A tryptophan juts from one end of a greasy helix on the target, a flavodoxin domain-containing protein. Here a 64-residue minibinder is changed round by round, each time starting from the running best. All structures and binding effects described are computed, not measured.

Target sequence: MAVLVSYATAHGSTREIAEAVARQLSQQLAPIPVDCIPAAATPLLSSPEGNKYKAVVIGSAIHVGRWIAPGRRFLKQNEPYLSSGNPDVPRVWAFSVGMPPTDDDLAKEEVSMDKWLRERLRLQGHRLFRGAFDKADLPWIIRLIFACCVPEDKTRFGDSRDWPAIRAWADGVGTRIKEEAVPS

Starting binder: QFNEDSYEARMIKERVKTFSDETARALIRILESELEELREDDDDDEDEIEIIIFMLDLLNDKLG

Co-folded model of the target and the binder:
Amino acid sequence: MAVLVSYATAHGSTREIAEAVARQLSQQLAPIPVDCIPAAATPLLSSPEGNKYKAVVIGSAIHVGRWIAPGRRFLKQNEPYLSSGNPDVPRVWAFSVGMPPTDDDLAKEEVSMDKWLRERLRLQGHRLFRGAFDKADLPWIIRLIFACCVPEDKTRFGDSRDWPAIRAWADGVGTRIKEEAVPS
Amino acid sequence: QFNEDSYEARMIKERVKTFSDETARALIRILESELEELREDDDDDEDEIEIIIFMLDLLNDKLG
Repeated sequence: MAVLVSYATAHGSTREIAEAVARQLSQQLAPIPVDCIPAAATPLLSSPEGNKYKAVVIGSAIHVGRWIAPGRRFLKQNEPYLSSGNPDVPRVWAFSVGMPPTDDDLAKEEVSMDKWLRERLRLQGHRLFRGAFDKADLPWIIRLIFACCVPEDKTRFGDSRDWPAIRAWADGVGTRIKEEAVPS
Repeated sequence: QFNEDSYEARMIKERVKTFSDETARALIRILESELEELREDDDDDEDEIEIIIFMLDLLNDKLG
């Protein structure tokens, strides 16, 4: 038995969140191994290599209201297995990473992403975290679109990650993994 | 699937309505050029392509 934290990141802030989640889970669940793997490198969950994972946390950065493509591909590739009713199907948690300008926008985007995810998966839980946003990391064409269309006070730059909240969420996930691992 | 209710998408939609036709045509030229370049590359550009297409659709609809 193992636990997977899989992540889709554009510039690394989501990877660091995924790594913090994996560290918290690894400390809490020892000696159960916790792997932290990019979504693009994660084996199919139905495969022999992926079937060992009985709990999965999948996280992705959000660009303009959507999980980025590696995250969407991970879901598309694994959705048939995860929705199959197979007793080996892992329990799944998700997190999303974005830079909503207000807490009201955060709540709205969290609900929207939660709905989108639950249309595809049976989720145990989902949370939206703020990430880190360095303007220099954006492709020039996206910088142009934002400069033309999005007021500067509505674009969050810098590191907005709430590490205590991320660790607390991961701790809650770990507690649920322990409780839900009990046989019927 | 592109979330048109995102804060970025809403702001882009509202701002595009205010562009002059001259600005809209200039942006279309820039965006079409970049889109062509990105389509010649691998799949890592998927999200950029989707955002560019969203913007182009808005600009073209504005111009009629």

Below, residues numbered 63 or higher are the target's, and lower numbers are the binder's.

## Round 1: position 8

The starting binder has no reliable modelled pose, so Glu8, in its first helix, has no known partners. Is predicted binding diminished in p.Glu8Leu? No, it is greatly enhanced. Leu8 rests against the target's Val64 and Val150, a nonpolar patch that probably suits leucine better than a charge. The change is kept.

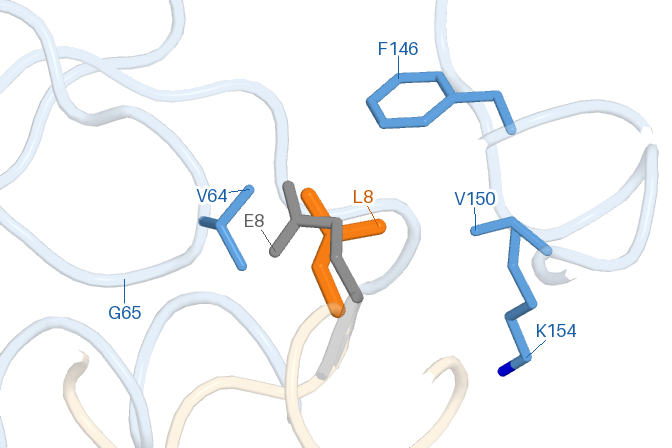
Binder p.Glu8Leu near target Val64, Phe146 and Val150, with the old side chain gray, the new one orange and the target blue. In every panel, a dashed line is a polar contact in that particular model; the text goes by what most predictions agree on, which may be fewer bonds.

## Round 2: position 7

Neighbouring Tyr7 hydrogen-bonds to the target's Met99 backbone and touches Pro100, Pro101, Asp105 and Glu109. Is p.Tyr7Trp predicted to bind better, worse or the same? Better. Trp7 loses that bond but lies against Met99, both prolines, Asp105 and Phe146. Its broader ring likely covers the proline loop more fully, and it stays.

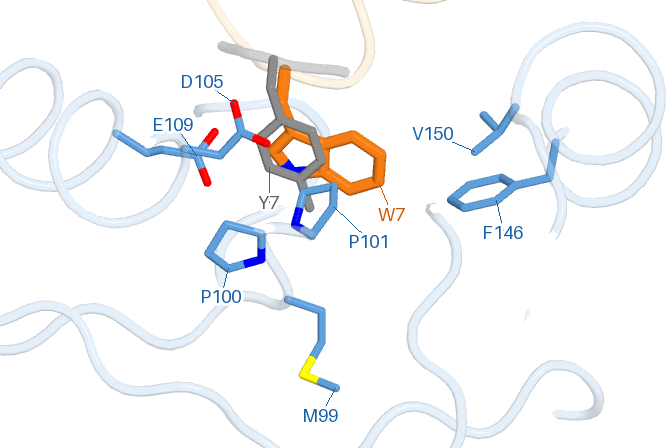
Binder p.Tyr7Trp beside target Met99, Pro100, Pro101 and Phe146.

## Round 3: position 19

Phe19, in a binder loop, leans on the target's Cys148. Should p.Phe19Tyr bind more or less avidly than the running best? Less avidly, by prediction. Tyr19 trades that packing for a hydrogen bond to the Cys148 backbone, perhaps too little to repay stripping water from its hydroxyl. Phenylalanine stays.

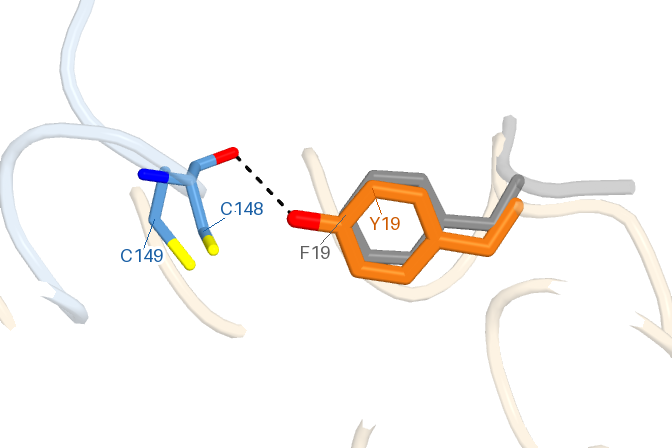
Binder p.Phe19Tyr beside target Cys148 and Cys149.

## Round 4: positions 2, 44 and 48

Loop residue Phe2 touches Val64, Asp44 has no steady partner, and Glu48, in the third helix, meets Pro139 and Ile142. In the model, does p.Phe2Pro + p.Asp44Ala + p.Glu48Val tighten or loosen the complex? It tightens it. Pro2 keeps Val64, Ala44 remains free, and Val48 touches Ile142. Binder Asn3 gains a backbone hydrogen bond with Val64, and Glu46 a salt bridge to Arg73. Removing a charge from greasy surroundings may help, but no single change can be credited. All three carry forward.

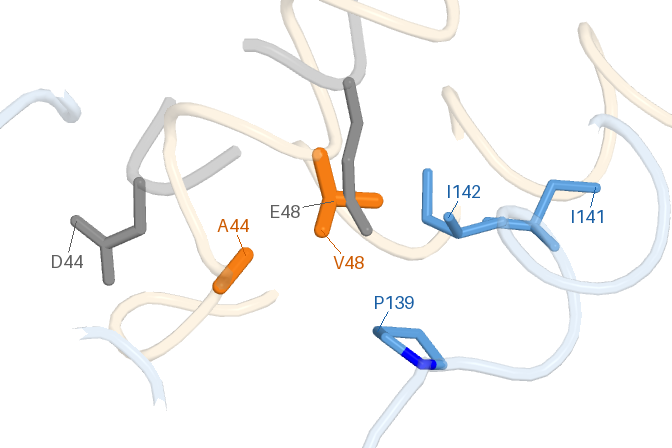
Binder p.Asp44Ala + p.Glu48Val, with target Pro139, Ile141 and Ile142.

## Round 5: positions 50 and 55

In the third helix, Glu50 forms salt bridges with Arg66 and Arg72, while Met55 touches Ile145 and Cys149. How would you expect p.Glu50Asp + p.Met55Val to affect binding? Positively, most likely. Asp50 keeps both bridges, Val55 keeps Ile145, and binder Leu27 and Leu31 now reach Leu144 and Ile145. Together, the shorter side chains may let the helices settle closer. Both are adopted.

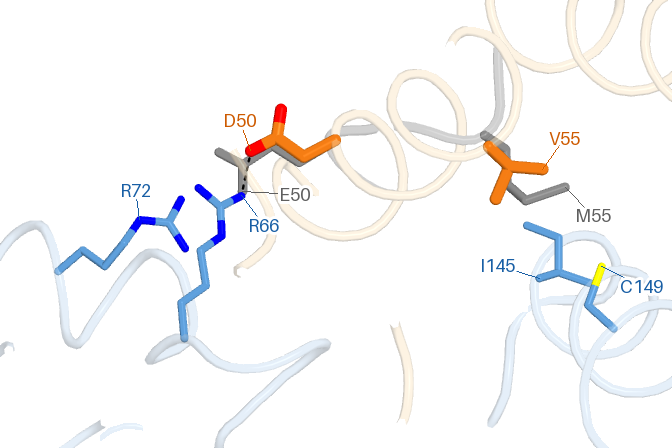
Binder p.Glu50Asp + p.Met55Val, with target Arg66, Arg72, Ile145 and Cys149.

## Round 6: position 52

Ile52, on the same helix, contacts the target's Ile141. Is p.Ile52Val a predicted gain, loss or wash? A wash. Valine still reaches Ile141, so the missing carbon seems dispensable. The running best stands.

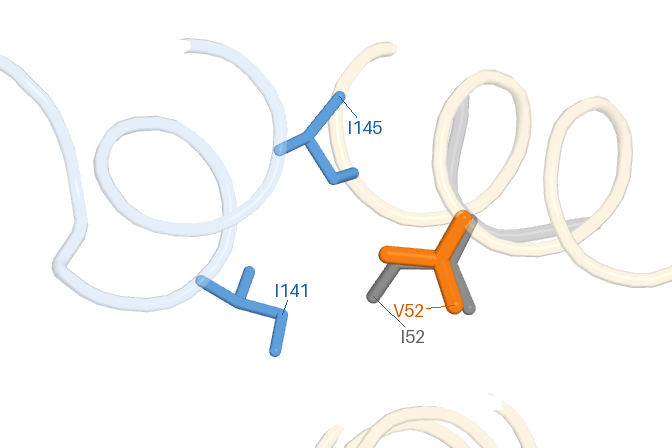
Binder p.Ile52Val near target Ile141 and Ile145.

## Round 7: position 11

Met11, in the first helix, lies along Lys154. Does p.Met11Ser diminish modelled binding? No, it is about the same. Serine only grazes the target, but binder Trp7 picks up Lys154 and Ile12 reaches Val150, possibly compensating. Methionine remains.

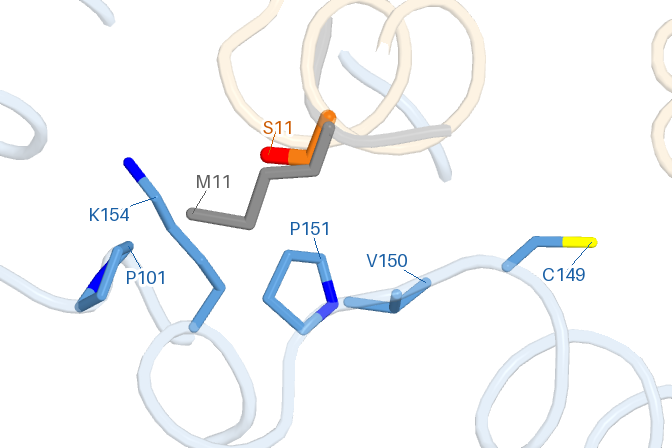
Binder p.Met11Ser near target Cys149, Pro151 and Lys154.

## Round 8: position 1

Gln1, at the binder's tip, just brushes Arg66. Does p.Gln1Gly come out better, worse or the same for predicted binding? Much the same. Glycine hydrogen-bonds to Arg66 through its backbone, suggesting that the side chain matters little. The change is not kept.

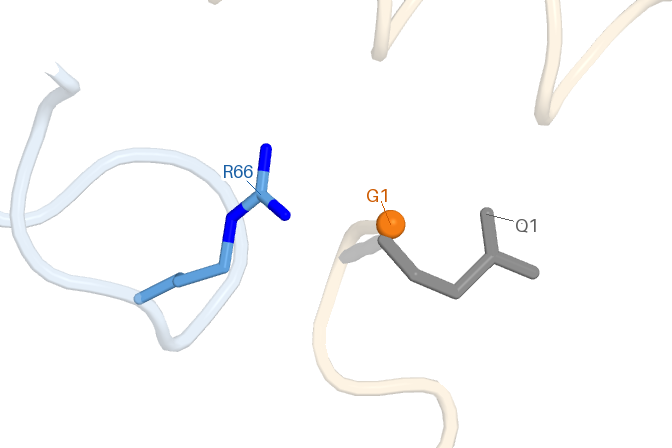
Binder p.Gln1Gly beside target Arg66.

## Round 9: positions 7 and 34

Trp7 covers the proline loop and hydrogen-bonds to Glu109. Glu34, in the second helix, touches Trp140 and Ile141. Is p.Trp7Arg + p.Glu34Leu expected to bind more or less avidly? Far less avidly, with no dependable pose left. Losing the ring against the prolines is a plausible cause, though Leu34 could also be responsible. Both are discarded.

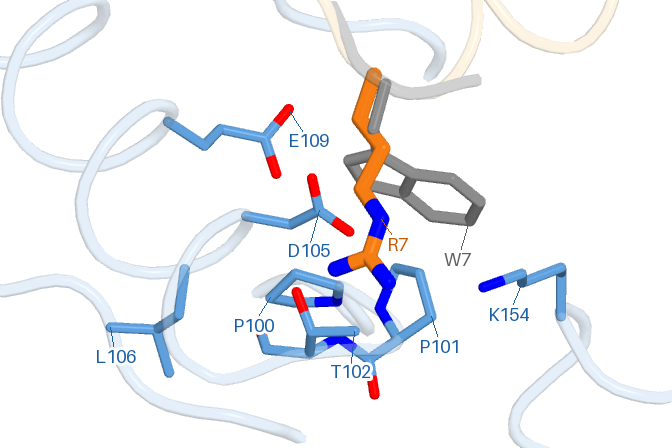
Binder p.Trp7Arg laid onto the earlier design's pose, near target Pro100, Pro101, Asp105 and Glu109.

## Round 10: position 51

Ile51, in the third helix, sits against Val64 and Ile142. Does p.Ile51Thr tighten or loosen the modelled complex? It tightens it. Thr51 keeps Ile142 and hydrogen-bonds to His63, on a target strand, while binder Glu46 gains a bridge to Arg72. Threonine's methyl and hydroxyl apparently suit this boundary between greasy and polar surfaces. It joins the running best.

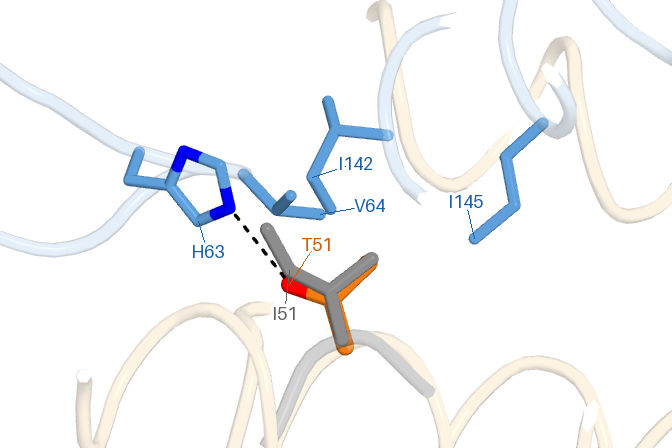
Binder p.Ile51Thr among target His63, Val64 and Ile142.

## Round 11: positions 27 and 46

Leu27, in the second helix, rests on Leu144, while Glu46 touches Ala69 and pairs with Arg72 and Arg73. What impact would you predict for p.Leu27Glu + p.Glu46Leu? Strongly negative, most likely: the model finds no convincing pose. One change puts charge against grease and the other deprives arginines of an acid, so either could be at fault. Neither is kept.

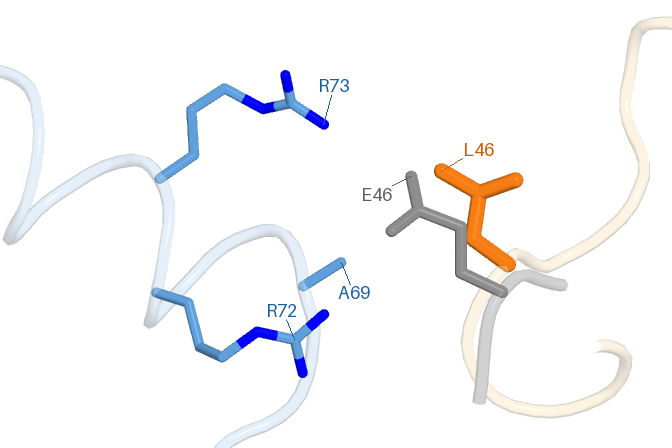
Binder p.Glu46Leu, with target Ala69, Arg72 and Arg73.

## Round 12: positions 12 and 40

Ile12, in the first helix, touches Cys149, while Glu40, in the second, has no lasting target contact. Is p.Ile12Phe + p.Glu40Ala a computed gain, loss or wash? A wash. Phe12 spreads onto Val64, Ile145 and Val150, and Ala40 stays free. The contacts do not explain why wider packing brings nothing. The running best holds.

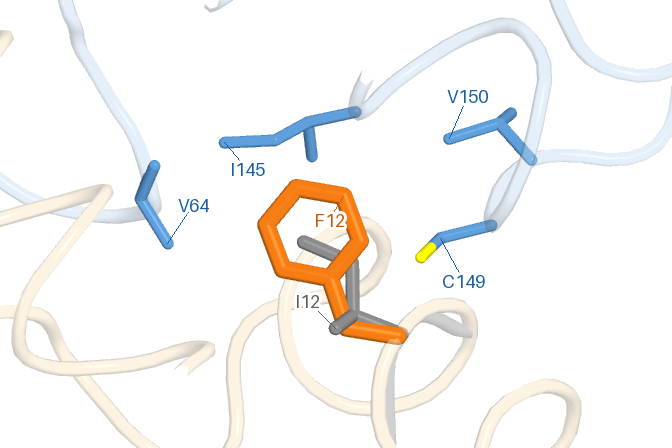
Binder p.Ile12Phe among target Val64, Ile145, Cys149 and Val150.

## Round 13: positions 19, 47 and 50

Phe19 touches Cys148, and Asp50 pairs with Arg66. Asp47, in the third helix, bridges Arg66 and Arg72, hydrogen-bonds to the Ala69 backbone and touches His63 and Ile68. Is predicted binding diminished in p.Phe19Asn + p.Asp47Val + p.Asp50Gln? Yes, greatly. Asn19 only skims the cysteines, Val47 retains just His63, and Gln50 loses steady contact. The vanished salt bridges are likely culprits, though the lost ring may contribute. All are dropped.

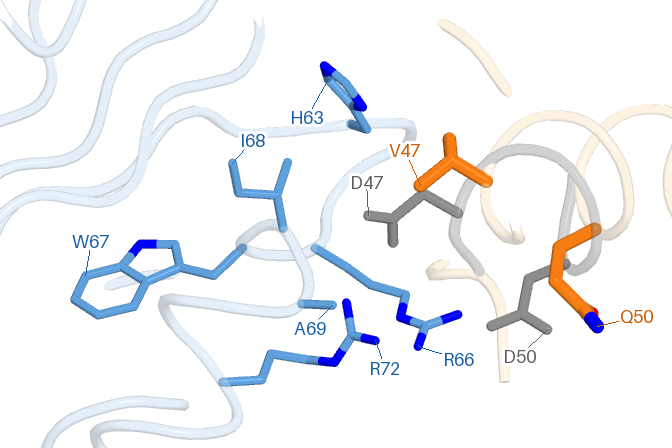
Binder p.Asp47Val + p.Asp50Gln near target His63, Arg66 and Arg72.

## Round 14: position 48

Val48 nestles against Ile142. Is p.Val48Trp predicted to bind better, worse or the same? Far worse. Tryptophan adds His63, Leu138 and Pro139, but binder Leu27 and Ile30 lose Leu144, and Arg10 loses its bridge to Asp105. The bulky ring probably levers the binder out of place. Valine stays.

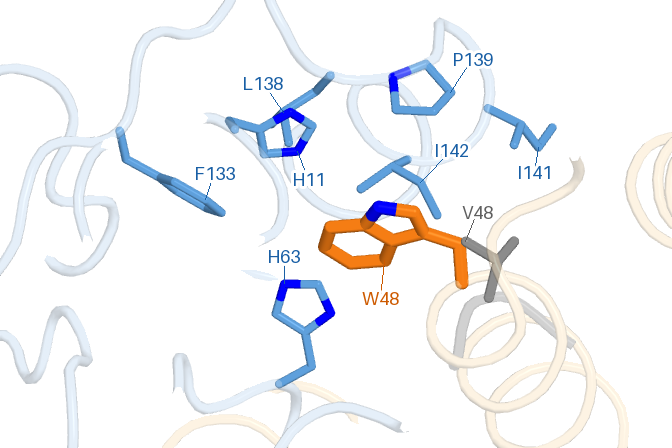
Binder p.Val48Trp among target His63, Leu138, Pro139 and Ile142.

## Round 15: position 16

Val16, in the first helix, only grazes Cys149. Should p.Val16Ile bind more or less avidly? About equally, the model says. Isoleucine is just as peripheral, and the salt bridges from binder Arg10 to Asp105 and Glu46 to Arg72 lapse without evident cost. The change is set aside.

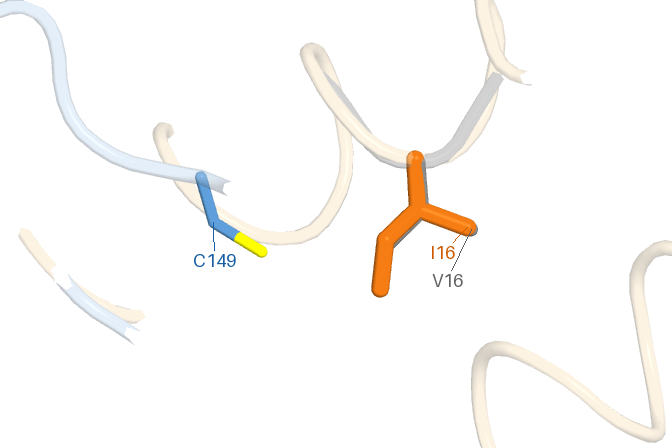
Binder p.Val16Ile near target Cys149.

## Round 16: position 52 again

Ile52 still contacts Ile141, now with Thr51 next door. Does p.Ile52Val tighten or loosen this modelled complex? Neither, to any clear degree. Valine again keeps the contact, so either branched side chain seems adequate. Isoleucine remains.

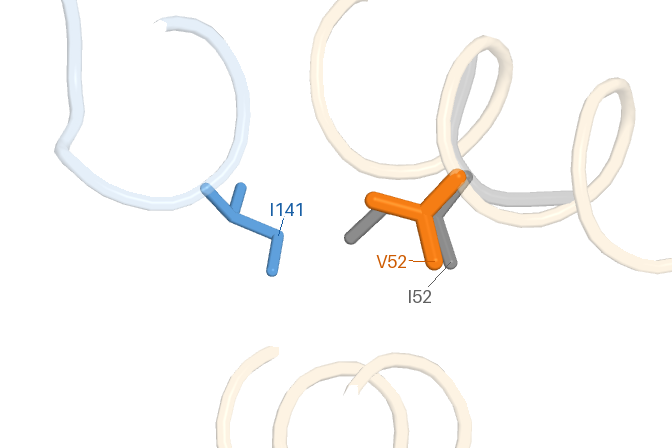
Binder p.Ile52Val beside target Ile141.

## Round 17: positions 2 and 47

Pro2 touches Val64, and Asp47 engages Arg66, Arg72 and their neighbours. What effect on binding would you expect from p.Pro2Tyr + p.Asp47Glu? Strongly negative, most likely. Tyr2 keeps Val64, and Glu47 keeps its partners except Arg66. The binder's hydrogen bonds from Asn3 to Val64, Arg15 to Cys148 and Thr51 to His63 also disappear. The longer acid may fit poorly, but tyrosine could share the blame. Neither carries forward.

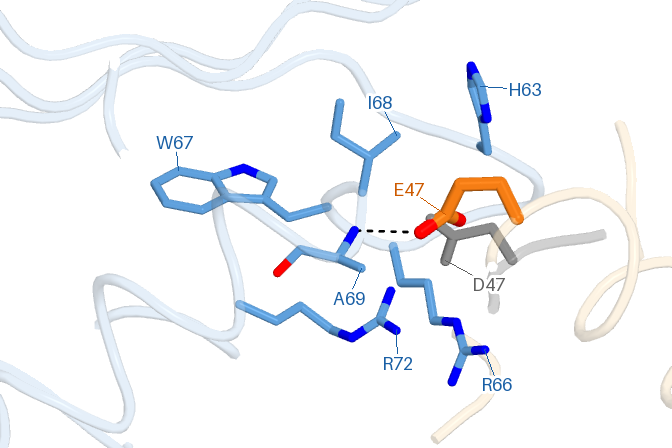
Binder p.Asp47Glu near target His63, Arg66, Ala69 and Arg72.

## Round 18: position 48 again

Val48 remains against Ile142. Is p.Val48Tyr a predicted gain, loss or wash? A large loss. Tyrosine adds Pro139, but the same Leu144 and Asp105 contacts vanish as with tryptophan, again suggesting crowding. Since the Asp105 bridge was expendable in round 15, Leu144 may matter more. Valine is retained.

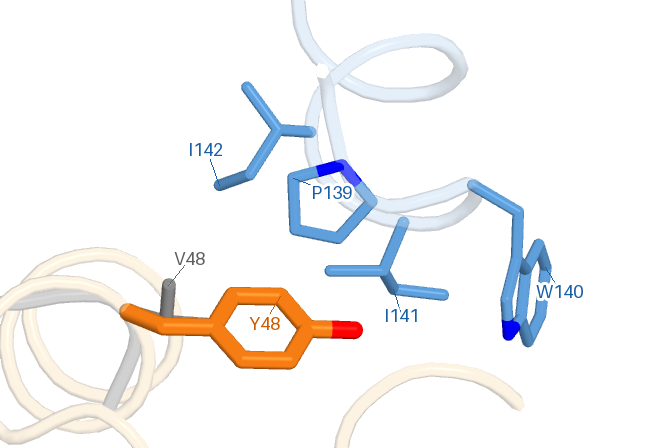
Binder p.Val48Tyr near target Pro139 and Ile142.

## What the target wants

The best design overall comes from round 10 and is predicted to bind far better than the start, with a confident interface. It carries p.Phe2Pro + p.Tyr7Trp + p.Asp44Ala + p.Glu48Val + p.Glu50Asp + p.Ile51Thr + p.Met55Val, built on the initial p.Glu8Leu.

Final binder: QPNEDSWLARMIKERVKTFSDETARALIRILESELEELREDDDADEDVIDTIIFVLDLLNDKLG

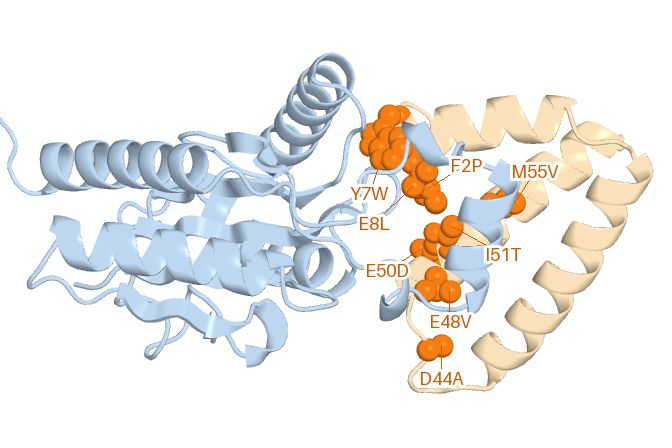
The final complex, with the target pale blue, the binder pale orange and side chains that differ from the start as orange spheres.

The predictions favor leucine at binder position 8, against Val64 and Phe146, and tryptophan at 7, over the proline loop. Along the target's helix from Trp140 to Cys149, they favor nonpolar cover from Phe19, Leu27, Ile30, Leu31, Val48, Ile52 and Val55. Threonine at 51 supplies a hydrogen bond to His63. Glu46, Asp47 and Asp50 complement the Arg66, Arg72 and Arg73 cluster, though these acids were changed only alongside other residues.

Positions 1, 11, 12, 16, 40 and 52 tolerate the substitutions tried. The predictions argue against large aromatic rings at 48 and tyrosine at 19. Less certainly, they also warn against putting charge at 7 or 27, removing the acids that face the arginines, or lengthening Asp47.